Researcher: The target is a MerR family transcriptional regulator from Chloroflexota: MMHFDYDEPCYAISVTARFIGVHVQTLRYYERAGLVRPKRSNGNTRLYSRKDVDRLLQIKQWIEDLGVNLAGVEIIERLNERVFELENQVQDLIKELIILRDKNNKSLNSGR

The starting design is a 70-residue minibinder: SAETERDKQRLLRKMRKVLSDLRDNRAKIREEKKDAPPDSLEATAYAAMLSTVGRLIRIVKSLIGQAEAI

How does it sit?

Modeller: Its two helices lie along a long target helix, covering a hydrophobic stripe from Ile75 to Leu100. At the edges, binder Asp7, Lys14 and Glu32 form salt bridges with target Lys103, Glu96 and Arg82. Every structure and outcome here is computed, not measured. Each mutant is compared with the template, the best design so far.

Researcher: Binder Lys14 pairs with target Glu96, and Val53 grazes target Leu86. Is K14L+V53Y predicted to be a weaker binder?

Modeller: Yes, weaker. Leu14 meets target Leu93 and Tyr53 rests on Leu86, but the bridges to Glu96 and Arg82 go. Lost charge pairing or tyrosine's bulk could be responsible.

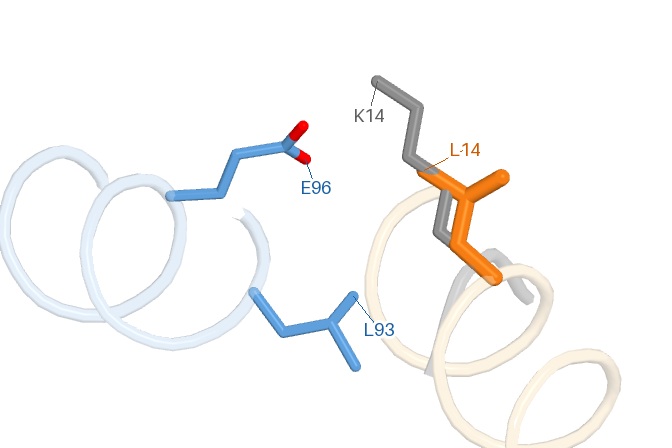
K14L beside target Leu93 and Glu96, with the old side chain gray, the new one orange and target residues blue. Dashes in these pictures mark polar contacts in a single prediction; the discussion ignores those that don't recur across predictions.

Researcher: Binder Leu11 touches target Glu96 and Leu97. Does L11V improve predicted binding?

Modeller: No, it stays about the same. Valine keeps only Glu96, so reaching Leu97 from here seems dispensable.

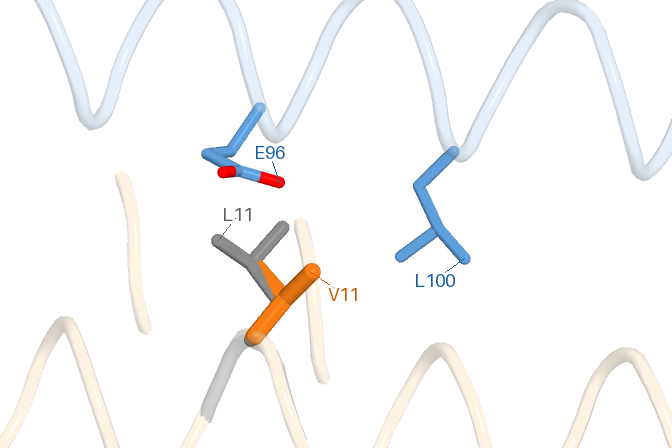
L11V with target Glu96 and Leu100.

Researcher: Binder Leu56 lies against target Leu86, Glu87 and Val90. Is L56F likely to reinforce the interaction?

Modeller: No, it is likely left as is. The ring meets the same residues, apparently fitting without adding anything.

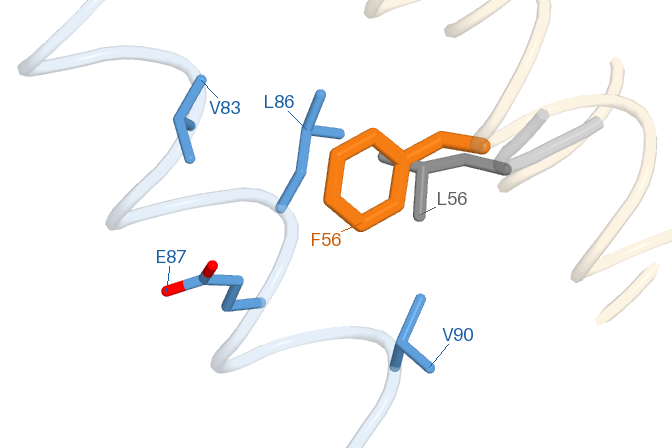
L56F among target Val83, Leu86, Glu87 and Val90.

Researcher: Binder Met15 covers target Leu93 and Leu97, and Ile70 meets target Leu100, Arg101 and Asn104. Would M15K+I70Y weaken modelled binding?

Modeller: Yes, greatly. The mutant has no reliable placement, so there are no contacts to read. A charge facing two leucines is a plausible cause, though the tyrosine may contribute.

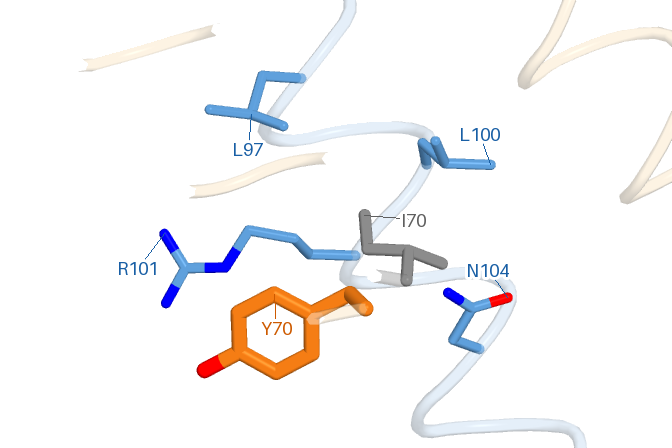
I70Y with target Leu97, Leu100, Arg101 and Asn104.

Researcher: Binder Asp7 bridges to target Lys103. Does D7M bind better in the prediction?

Modeller: No, about the same. Methionine leans on Lys103, and that contact may make up for the lost charge pair.

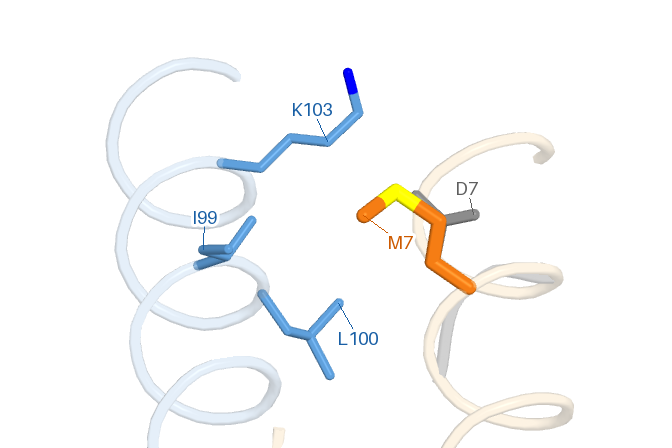
D7M near target Ile99, Leu100 and Lys103.

Researcher: Binder Val18 contacts target Gln89 and Leu93. Is V18A expected to reinforce binding?

Modeller: No, it likely changes little. Alanine only brushes Leu93, which binder Val60 also leaves. Binder Met15 and Leu63 may cover it well enough.

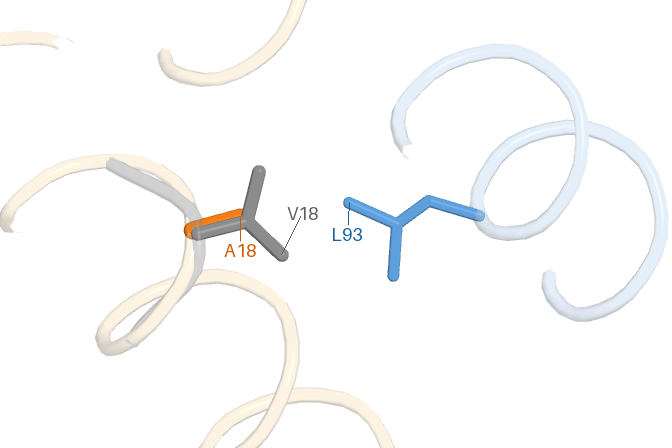
V18A opposite target Leu93.

Researcher: Back to binder Asp7, by target Lys103, and Leu11, by target Glu96 and Leu97. Is D7F+L11K weaker in the model?

Modeller: Yes, weaker, although Phe7 meets target Ile99, Leu100 and Lys103, and Lys11 bridges to Glu96. Binder Thr4 and Ala45 lose contacts. Perhaps a charge sits poorly so near the stripe, but neither swap is isolated.

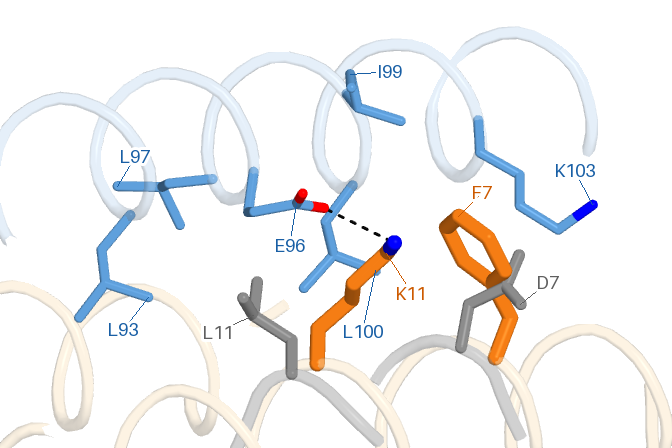
D7F+L11K along target Leu93, Glu96, Leu97, Ile99, Leu100 and Lys103.

Researcher: L11Q+E42D changes that same leucine, plus binder Glu42, which touches target Ala71, Gly72 and Ile75. Does predicted binding go up?

Modeller: No, it falls sharply. Gln11 touches target Glu96 and Leu100, while the shorter Asp42 only skims Val68, Gly72 and Ile75. Since valine is tolerated at 11, polarity may matter more than size there, or the loss may come from 42.

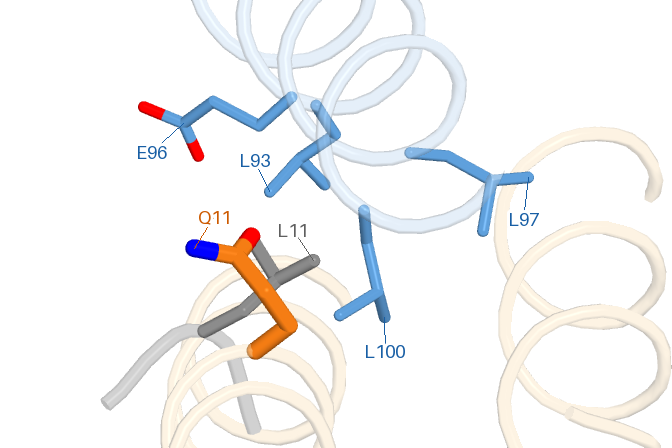
L11Q with target Leu93, Glu96, Leu97 and Leu100.

Researcher: Binder Thr4 rests on target Asn104, and Asp21 just reaches target Gln89. Is T4I+D21N likely to reinforce the interaction?

Modeller: Yes, likely reinforced, and this becomes the template. Ile4 keeps Asn104, and Asn21 hydrogen-bonds to Gln89. Removing a charge beside the stripe may help, though either swap could account for the gain.

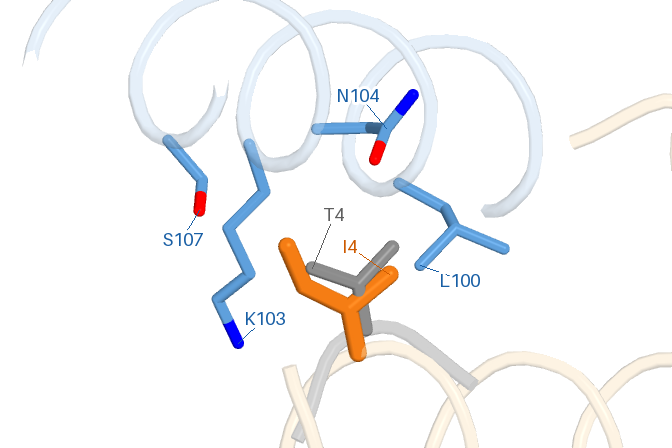
T4I near target Leu100, Lys103, Asn104 and Ser107.

Researcher: Binder Asn25 touches target Leu86. Does adding N25L weaken predicted binding?

Modeller: It strengthens it, in fact, so the template now carries N25L too. Leu25 spans target Arg82, Val83 and Leu86, and binder Asn21 shifts onto Leu86. Binder Glu32 moves to target Ile75 and Leu79. The Gln89 hydrogen bond and Arg82 bridge both go, suggesting that hydrophobic cover is worth more here.

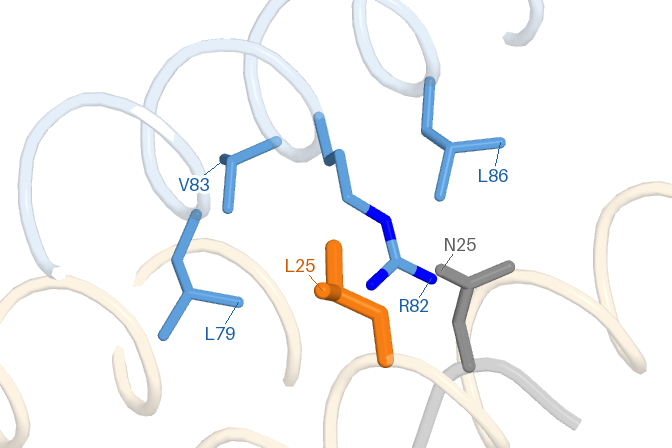
N25L with target Leu79, Arg82, Val83 and Leu86.

Researcher: Binder Leu22 also sits on target Leu86. Does L22F improve modelled binding?

Modeller: No, it binds worse in the model. The ring adds target Gln89 and Val90, but binder Asn21 loses Leu86 and Leu25 loses Val83. Its bulk probably displaces its neighbours.

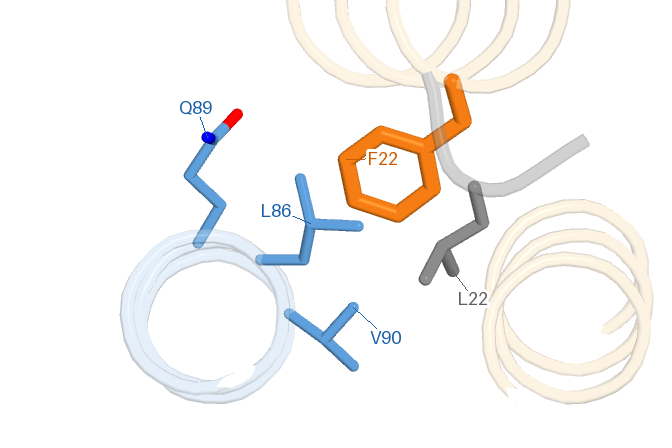
L22F against target Leu86, Gln89 and Val90.

Researcher: Binder Ile4 meets target Asn104. Is I4D likely to reinforce things?

Modeller: No, binding is likely unchanged. Aspartate bridges to target Lys103 instead, so this end apparently doesn't need a hydrophobic residue.

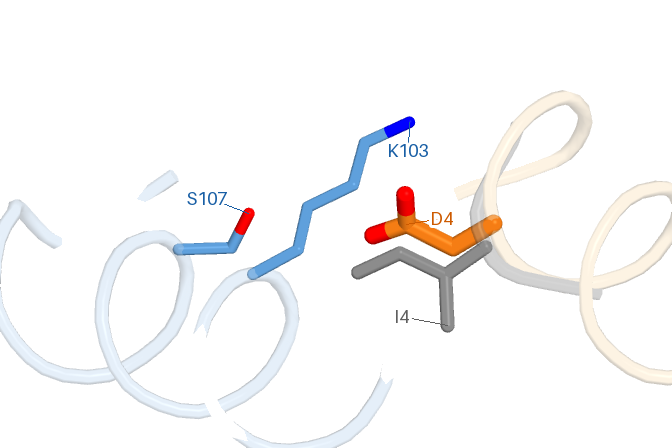
I4D near target Lys103 and Ser107.

Researcher: Binder Asn21 now lies on target Leu86. Is N21P predicted to be weaker?

Modeller: Not weaker, just equivalent. Proline keeps Leu86, suggesting the amide is unnecessary in this template, although proline usually strains a helix.

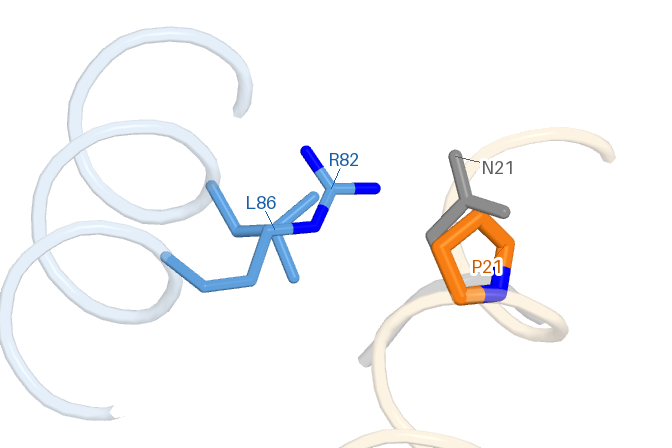
N21P beside target Arg82 and Leu86.

Researcher: In this template, binder Leu56 touches target Glu87 and Val90. Does L56Y raise predicted binding?

Modeller: No, it stays about level. Tyrosine keeps both and hydrogen-bonds to Glu87, a bond that may gain little in competition with water.

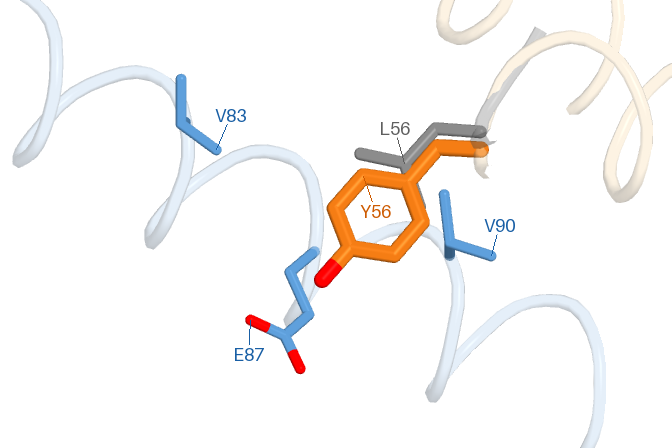
L56Y with target Val83, Glu87 and Val90.

Researcher: Binder Ala45 sits against target Ile76. Is A45P expected to reinforce the interaction?

Modeller: No, it likely undermines it. Proline adds target Trp62 and Leu66, and binder Glu42 makes a backbone hydrogen bond with Leu66. Those gains don't explain the decline; proline may distort the second helix.

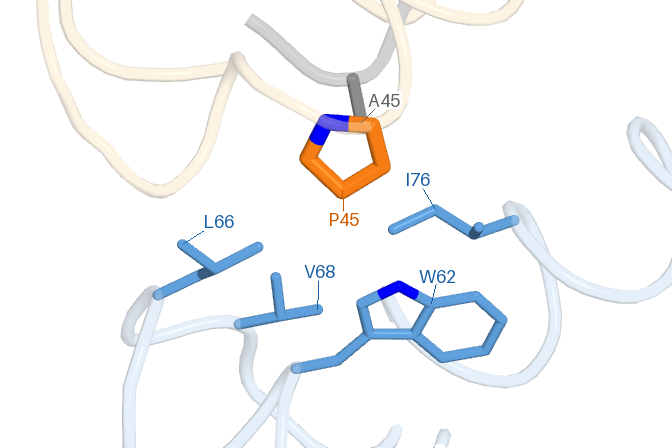
A45P among target Trp62, Leu66, Val68 and Ile76.

Researcher: Binder Leu25 covers target Arg82, Val83 and Leu86. Would L25D be a weaker binder in the model?

Modeller: Yes, weaker. Aspartate bridges to Arg82 but gives up Val83 and Leu86, and binder Asn21 and Glu32 lose their hydrophobic partners. Like asparagine, it seems too polar for this patch.

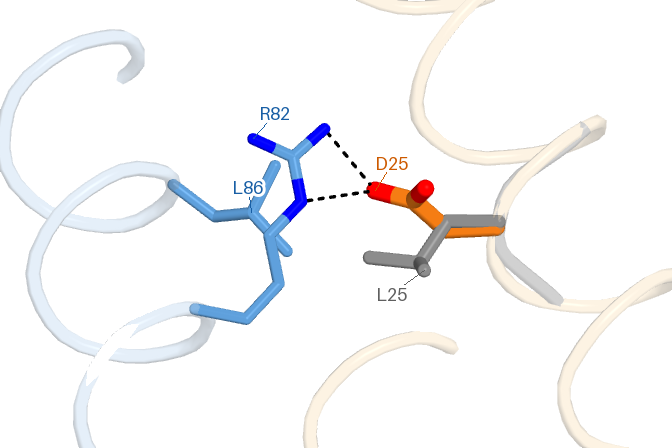
L25D beside target Arg82 and Leu86.

Researcher: Binder Leu41 touches target Leu66, and Ala67 grazes target Leu97. Does L41W+A67N improve predicted binding?

Modeller: No, it is about the same, and the template stands. Trp41 moves to target Val73 and Ile76, and Asn67 settles against Leu97. These peripheral changes seem to rearrange contacts without net benefit.

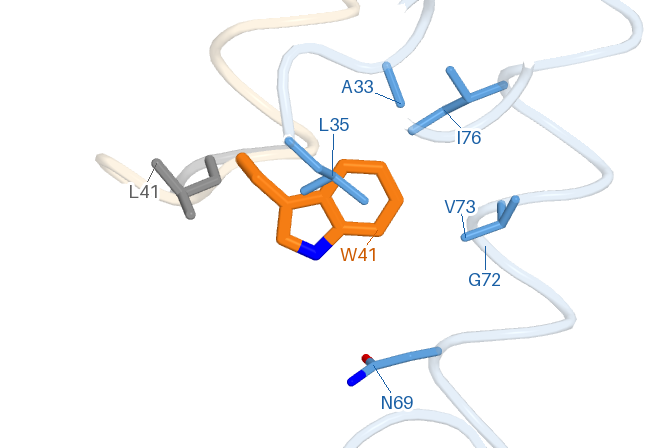
L41W near target Asn69, Gly72, Val73 and Ile76.

Researcher: Which design comes out best?

Modeller: The one carrying T4I+D21N+N25L, predicted to bind far better than the start, with a confidently modelled interface: SAEIERDKQRLLRKMRKVLSNLRDLRAKIREEKKDAPPDSLEATAYAAMLSTVGRLIRIVKSLIGQAEAI

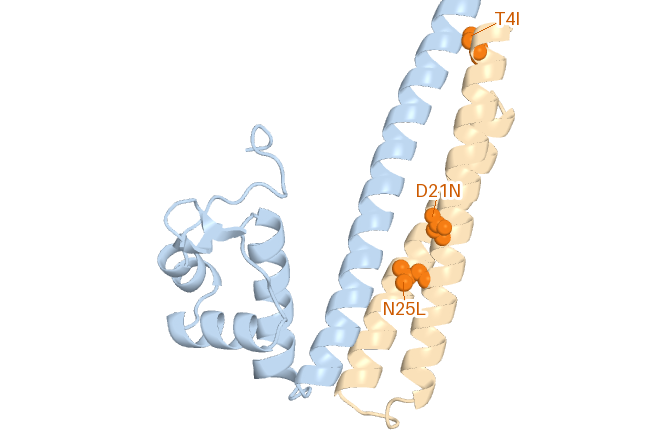
The final complex, with the target pale blue, the binder pale orange and side chains that differ from the start as orange spheres.

Researcher: So what does this target want?

Modeller: The predictions favor continuous hydrophobic cover of its long helix. The clearest case is binder position 25, where leucine beats asparagine and aspartate over target Val83 and Leu86, and neighbouring 22 prefers leucine to phenylalanine. Binder Met15 and Leu63 cover target Leu93, and Ile70 covers Leu100. Binder Ala45, Tyr46 and Met49 take the patch around target Ile76 and Leu79, with Val53 and Val60 on target Val83 and Val90. Many of those roles rest on contacts alone.

Binder positions 4 and 7 accept acidic or hydrophobic residues, 18 can shrink, 56 takes aromatics, and 21 does well uncharged. Paired swaps suggest, less firmly, keeping 11 and 15 nonpolar and retaining Lys14 and Glu42. The predictions argue against proline at 45, extra bulk at 22, and giving up hydrophobic cover at 25 for a salt bridge.